# Designing a minibinder against bacterial PurS

The surface this binder covers on PurS, a subunit of bacterial phosphoribosylformylglycinamidine synthase, is made of loops, neighbouring strands and a short piece of helix. It mixes hydrophobic side chains with exposed backbone and several polar or charged groups.

Target sequence: MKARIFVTLKGGVLDPQGKAIHHALEGLGFGGVNDVRAGKLIELDLADGTSDEDIDAMCRKLLANTVIENYRIEKVA

Starting binder, 69 residues: MKFEIYVFMEDEDEYILAEIIDADSEEELIELLKLKFAFLIYPIGADTYEELIEYQENHDGALKVKRID

A model of the two together, with the target as the first chain:
Amino acid sequence: MKARIFVTLKGGVLDPQGKAIHHALEGLGFGGVNDVRAGKLIELDLADGTSDEDIDAMCRKLLANTVIENYRIEKVA
Amino acid sequence: MKFEIYVFMEDEDEYILAEIIDADSEEELIELLKLKFAFLIYPIGADTYEELIEYQENHDGALKVKRID
Repeated sequence: MKARIFVTLKGGVLDPQGKAIHHALEGLGFGGVNDVRAGKLIELDLADGTSDEDIDAMCRKLLANTVIENYRIEKVA
Repeated sequence: MKFEIYVFMEDEDEYILAEIIDADSEEELIELLKLKFAFLIYPIGADTYEELIEYQENHDGALKVKRID
């Protein structure tokens, strides 16, 4: 079974990669971009029968820092 | 070794404690930061703990570290 974990910084956290991307886009002539936030997609190839509770624990313990990041789990059958 | 990891909240203009990391060495701390805080530590460009400490003494970056033990 597969799961996709979408991890993004919470609003208000400084995102230096987003700032750099935004600046680069302005330099390329895309001045209509108001803000850029970068995140990560983590794809897990899991043993069949891996519980939702275990996947959530992986996120809370390692894949995301819940003080500064939000995460969303998408299971792919 | 225990380290407090602080992250800058731009909307509040202050650092908040994001995590306490227990690492076996300064080198392991850097590897854990690259794993867990990649988007915040790679722009600093520090490859060693000494470089990270030197950076944060001279700059206000997205991430700061404090040893607490």

All structures and outcomes here are computed predictions, and none has been checked by experiment. Mutations are always in the binder, and each variant is built on the best design so far and compared with it.

1. Q: What do A18I and L35W do? The binder's Ala18 makes a backbone hydrogen bond to target Asn65, and its Leu35 grazes target Leu62. A: Computed binding goes down. The binder can no longer be placed reliably, so there are no new contacts to read. Both replacements are larger, and either might crowd the interface.

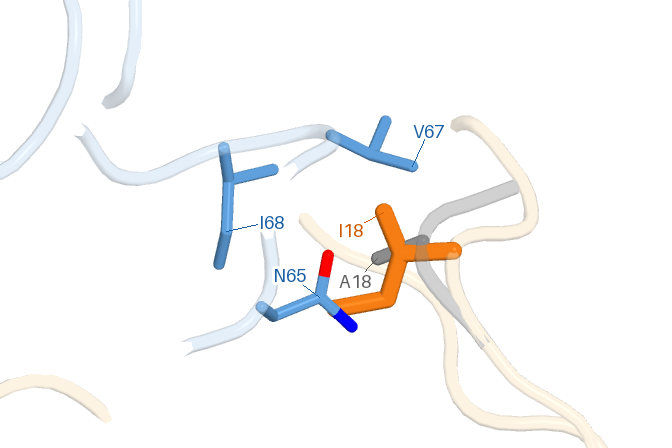
A18I beside target Asn65, Val67 and Ile68, with the old side chain gray, the new one orange and target residues blue. The close-ups each come from a single predicted structure, whose polar contacts are dashed; the text follows the consensus of the predictions, so the two can differ.

2. Q: How about F8I with D11Q? Binder Phe8 rests against target Leu14 and shares a backbone hydrogen bond with it, while binder Asp11 touches target Gly12. A: This variant scores below the starting design. Its docking is uncertain, and the loss cannot be assigned to either mutation.

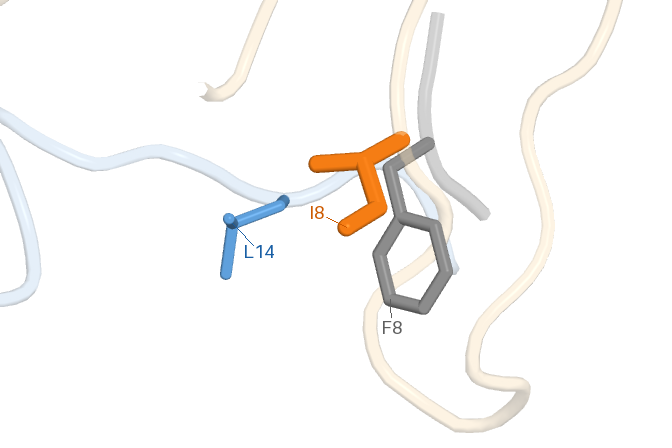
F8I next to target Leu14.

3. Q: What follows from D11E and F39P? Binder Asp11 meets target Gly12, and Phe39, in the binder's second helix, lies against target Gly39 and Lys40. A: Computed binding is about unchanged, and the starting design stays. The new Glu11 only brushes target Gly12, and Pro39 touches target Leu9. Target Asn65 trades its hydrogen bond with binder Glu19 for one with binder Lys36, so gains and losses may cancel.

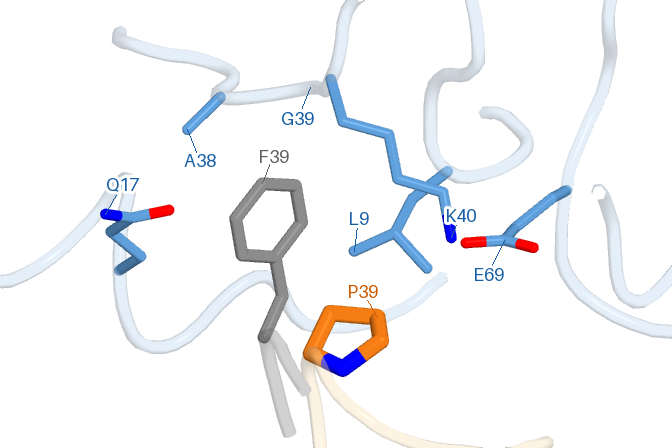
F39P among target Leu9, Gly39 and Lys40.

4. Q: What happens with F8M and A62P? Phe8, on the binder's first strand, pairs with target Leu14, and Ala62, in a binder loop, touches target Leu14 and Pro16. A: The pair is predicted to stabilize the complex, and both mutations are carried forward. The contacts stay the same, so they do not explain the gain. Flexible methionine may fit more easily, or proline may stiffen the loop.

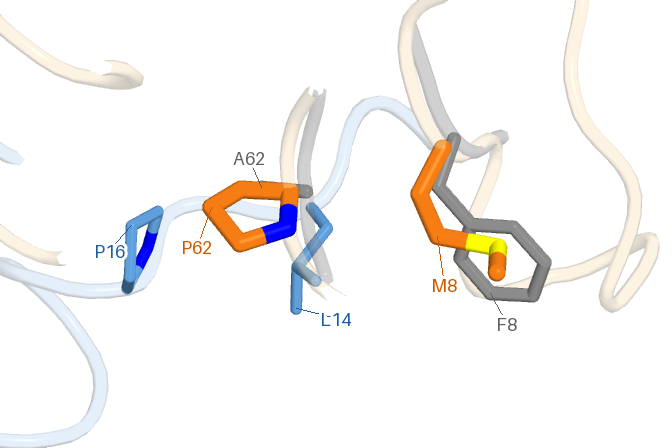
F8M and A62P with target Leu14 and Pro16.

5. Q: How do V7W and E10N fare? Binder Val7 sits against target Ile68. In the binder loop just beyond, Glu10 hydrogen-bonds backbone to backbone with target Gly12, touches target Leu14 and forms a salt bridge with target Lys19. A: The variant scores below the best design so far, and no dependable bound structure emerges. Tryptophan may be too large for the space, and asparagine lacks the charge for a salt bridge.

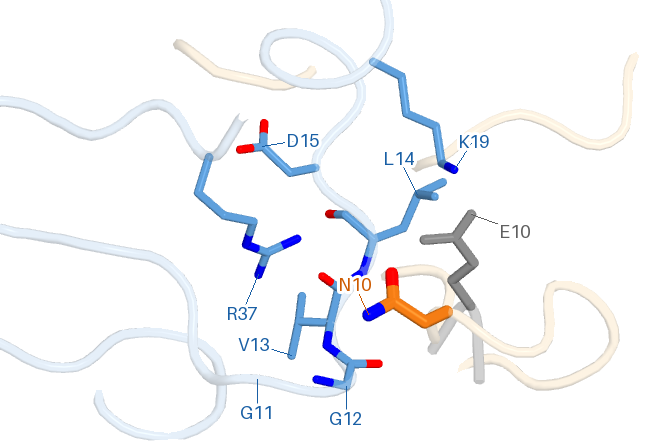
E10N near target Gly12, Leu14 and Lys19.

6. Q: What about F39Y and L40S, neighbours in the binder's second helix? Phe39 covers target Gly39 and Lys40, and Leu40 meets target Pro16. A: Together they are predicted to destabilize the complex. Tyr39 and Ser40 only skim the surface around target Gln17, and binder Pro43 leaves target Pro16, although binder Ile41 reaches target Leu9. Looser hydrophobic packing along the helix is a likely cause.

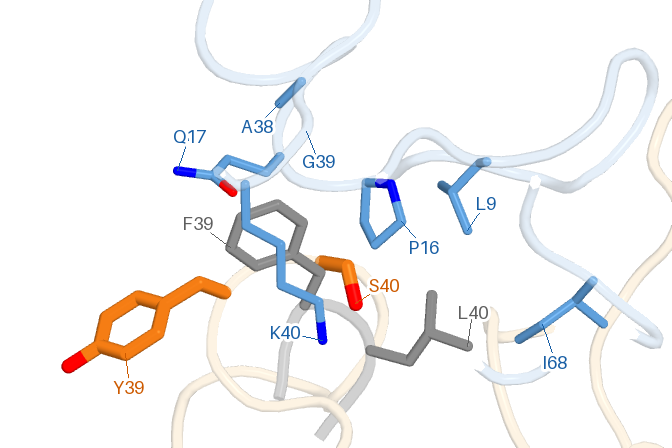
F39Y and L40S with target Pro16, Gln17, Gly39 and Lys40.

7. Q: What does E10A do alone? Binder Glu10 contacts the target's Gly12, Leu14 and Lys19. A: Computed binding goes down. Ala10 keeps the backbone bond to target Gly12 and the contact with target Leu14, but loses the salt bridge to target Lys19. That suggests a charge pair here is worth having.

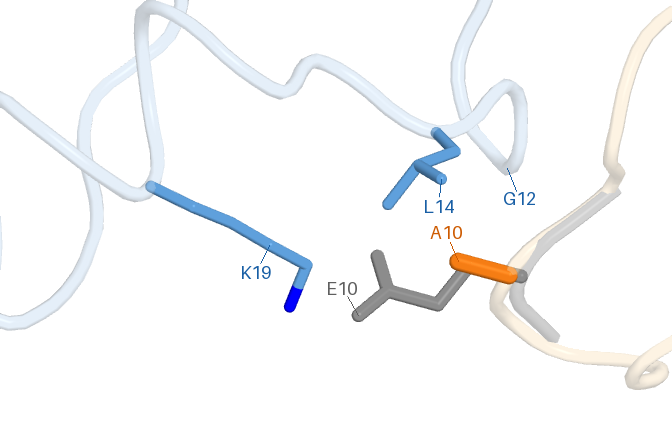
E10A beside target Gly12, Leu14 and Lys19.

8. Q: What is the effect of P62D? Binder Pro62 lies against target Leu14 and Pro16. A: The variant scores far below the best design so far, with no trustworthy placement of the binder. A charged carboxylate is costly to take out of water and probably suits these nonpolar partners poorly.

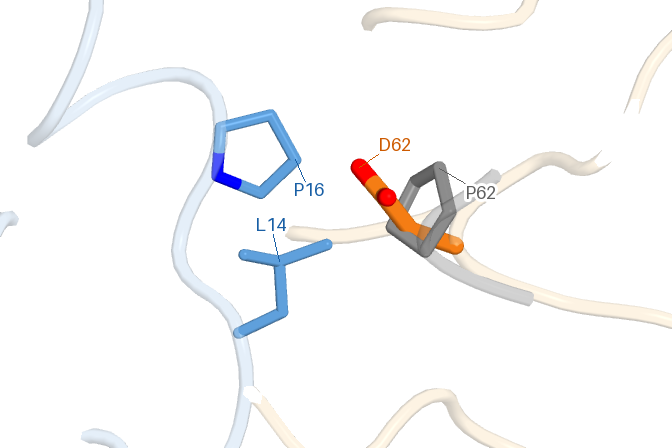
P62D facing target Leu14 and Pro16.

9. Q: And A18M with P62F? Binder Ala18 bonds through its backbone to target Asn65, and binder Pro62 touches target Leu14 and Pro16. A: Computed binding goes down sharply. The bound arrangement is too uncertain to interpret. Both new side chains are hydrophobic but bulkier, so crowding is plausible, as is the loss of proline's rigidity.

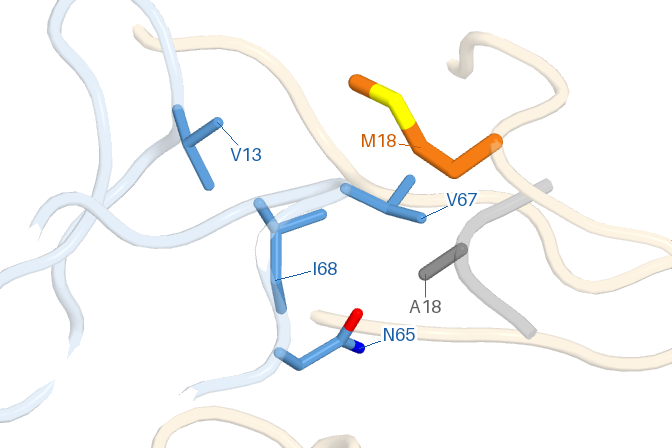
A18M near target Val13, Asn65, Val67 and Ile68.

10. Q: What does I16Y change? Ile16, on the binder's second strand, just reaches target Val67 and Ile68. A: Computed binding holds roughly level, and the mutation is not kept. Tyr16 finds no lasting partner, which suggests a peripheral position. Other contacts shuffle: target Asn65, for example, bonds to the backbone of binder Lys36 in place of Ala18.

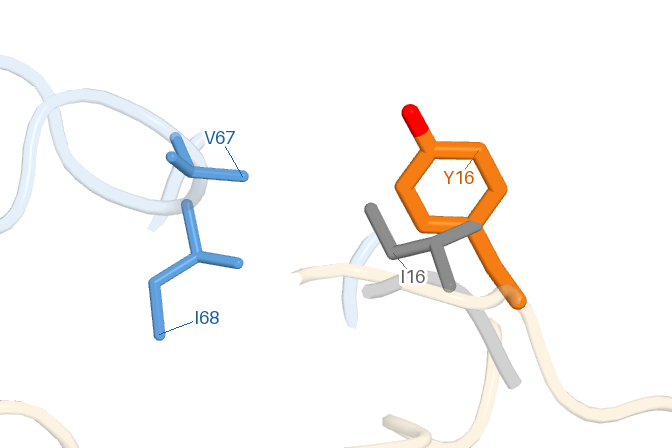
I16Y with target Val67 and Ile68.

11. Q: What comes of V7A and E10R? Binder Val7 touches target Ile68, and binder Glu10 engages target Gly12, Leu14 and Lys19. A: Computed binding goes up by a wide margin, and both mutations are kept. Ala7 still meets target Ile68. Arg10 retains the backbone bond to target Gly12, adds a hydrogen bond to the backbone of target Gly11 and forms a salt bridge with target Asp35, despite the positive target Arg37 nearby. Binder Glu12 takes over target Leu14 and Lys19. A closer fit around alanine or the new polar contacts could be responsible, but this variant cannot separate them.

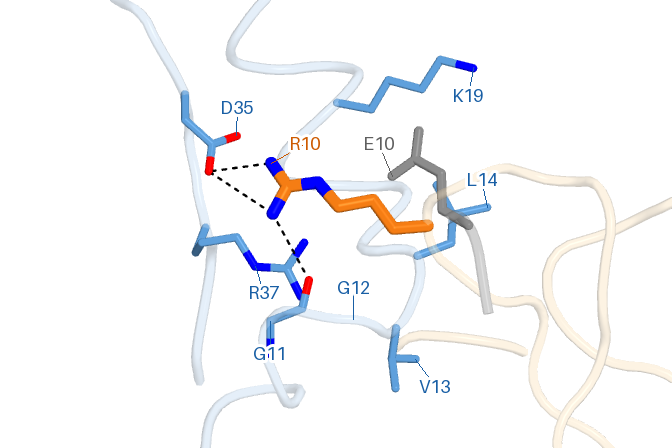
E10R among target Gly11, Gly12, Lys19, Asp35 and Arg37.

12. Q: How does F39L fare? At this stage, binder Phe39 rests on target Leu9, Gly39 and Lys40. A: It scores above the best design so far and is carried forward. Leu39 keeps those partners and adds target Thr8, although binder Glu12 and Ile16 lose contacts. Leucine probably follows the shape of this patch better than a flat ring does.

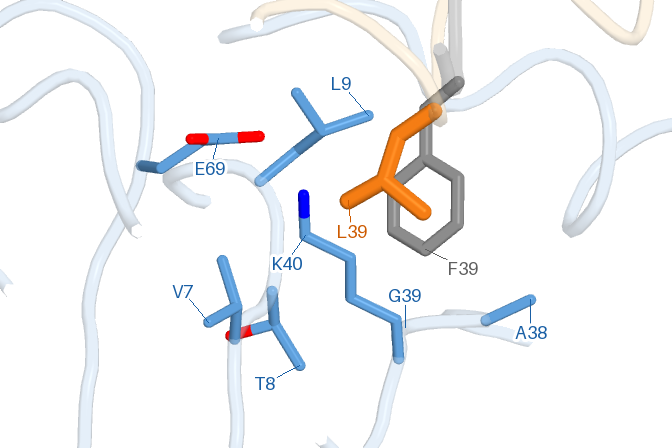
F39L against target Thr8, Leu9, Gly39 and Lys40.

13. Q: What do R10E and E54A do? Binder Arg10 contacts target Gly12 and Asp35, while Glu54, in the binder's third helix, has no regular target partner. A: Computed binding barely moves, so neither is adopted. Glu10 returns to target Leu14 and Lys19. Either charge seems able to find a salt bridge here, which hints, without proof, that V7A mattered in variant 11.

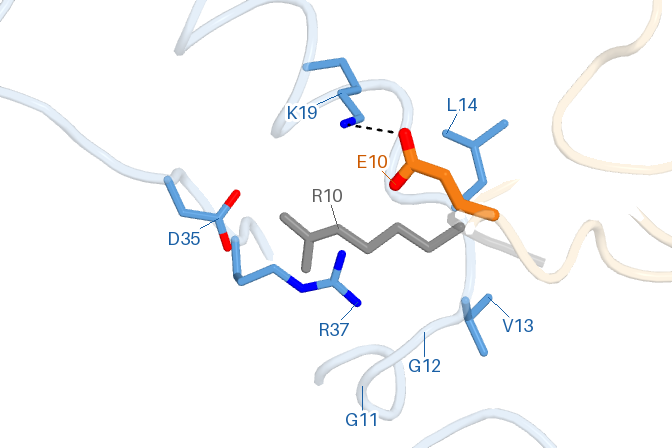
R10E with target Gly12, Leu14, Lys19 and Asp35.

14. Q: What happens with M8V and L40W? Binder Met8 pairs with target Leu14, and binder Leu40 touches target Leu9 and Pro16. A: They are predicted to destabilize the complex severely. Both positions keep their partners, and Trp40 also reaches target Ile68. However, binder Ala7 loses that same residue, and binder Leu35 parts from target Leu62. The large ring may displace its neighbours, though valine could share the blame.

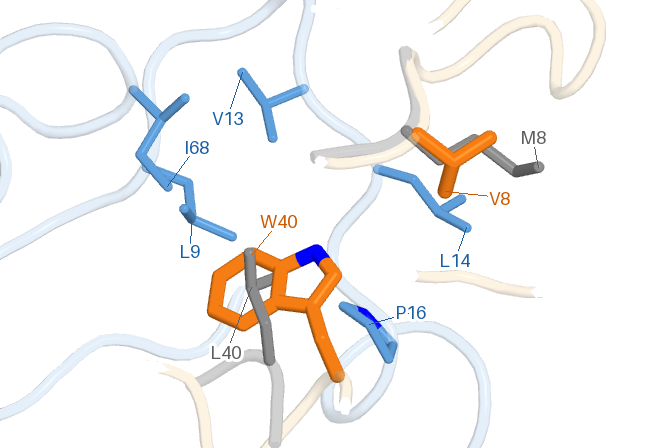
L40W and M8V near target Leu9, Leu14, Pro16 and Ile68.

15. Q: How about A7R and R10A? Binder Ala7 sits against target Ile68, and binder Arg10 bonds with target Gly12 and Asp35. A: This variant scores far below the best design so far, and the prediction settles on no reliable complex. A long, charged side chain probably fits badly against isoleucine, and alanine cannot supply the salt bridge. Either could contribute.

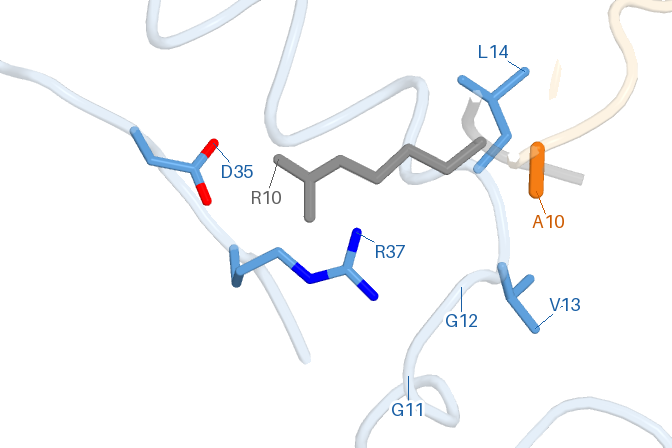
R10A beside target Gly12, Asp35 and Arg37.

16. Q: What follows from L35I and L39I? Leu35, in the binder's first helix, touches target Leu62, and binder Leu39 covers target Thr8, Leu9, Gly39 and Lys40. A: Computed binding goes down. Ile35 keeps its partner, and Ile39 merely exchanges target Thr8 for target Val7, so the contacts explain little. Isoleucine branches closer to the backbone than leucine, which may suit one or both helical sites less well.

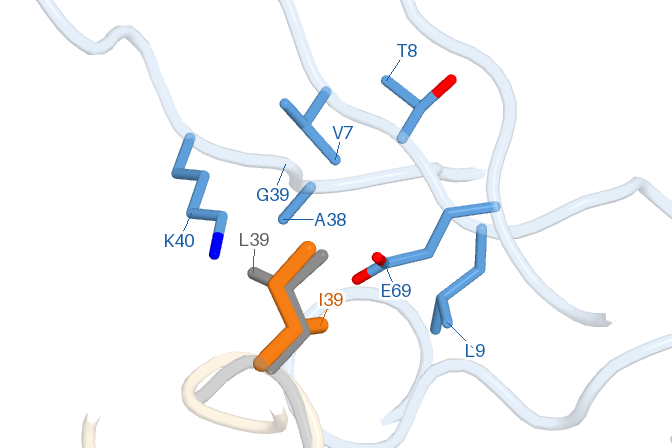
L39I among target Val7, Thr8, Leu9, Gly39 and Lys40.

17. Q: What is the effect of M9G and L39Q? Binder Met9 touches target Gly12 from a loop, and binder Leu39 lies on target Thr8, Leu9, Gly39 and Lys40. A: Computed binding stays about the same, and neither is kept. Gly9 makes only glancing contact, while Gln39 trades the packing for a hydrogen bond to the backbone of target Ala38. Binder Glu12 also regains target Leu14 and Lys19, so the new contacts may offset the lost ones.

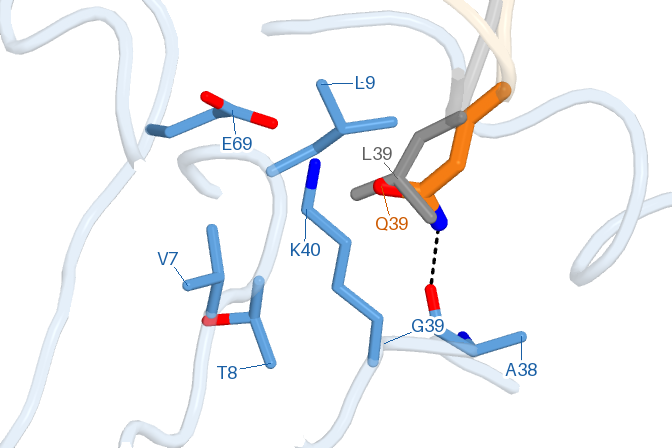
L39Q near target Leu9, Ala38, Gly39 and Lys40.

The best design overall is variant 12, which carries V7A, F8M, E10R, F39L and A62P. It scores far above the starting design, and its interface is predicted with confidence.

Final sequence: MKFEIYAMMRDEDEYILAEIIDADSEEELIELLKLKFALLIYPIGADTYEELIEYQENHDGPLKVKRID

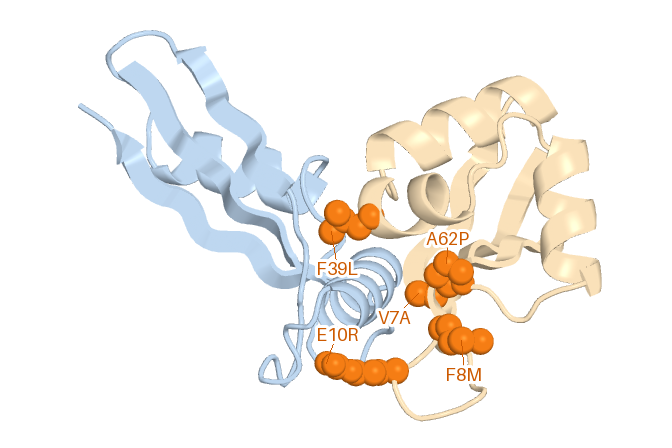
The whole final complex, with the target pale blue, the binder pale orange and side chains that differ from the start as orange spheres.

So what does PurS want from a binder? The predictions favor a framework of backbone hydrogen bonds, from binder positions 8, 10 and 18 to target Leu14, Gly12 and Asn65 respectively, surrounded by modestly sized nonpolar side chains. These include alanine at binder position 7 against target Ile68, methionine at 8 against target Leu14, and proline at 62 against target Pro16, although each arrived with a second mutation. The binder's unchanged Glu19, Leu35, Phe37, Leu40 and Pro43 fill out the interface.

At binder position 10, the predictions favor a side chain that can form a salt bridge, either arginine or glutamate. At binder position 39, leucine does better than phenylalanine, and glutamine appears tolerable alongside M9G. The clearest things to avoid in the binder are aspartate at 62 and alanine at 10. Paired mutations also caution, less firmly, against bulk at 7, 18, 35, 40 and 62, valine or isoleucine at 8, and serine in place of the leucine at 40.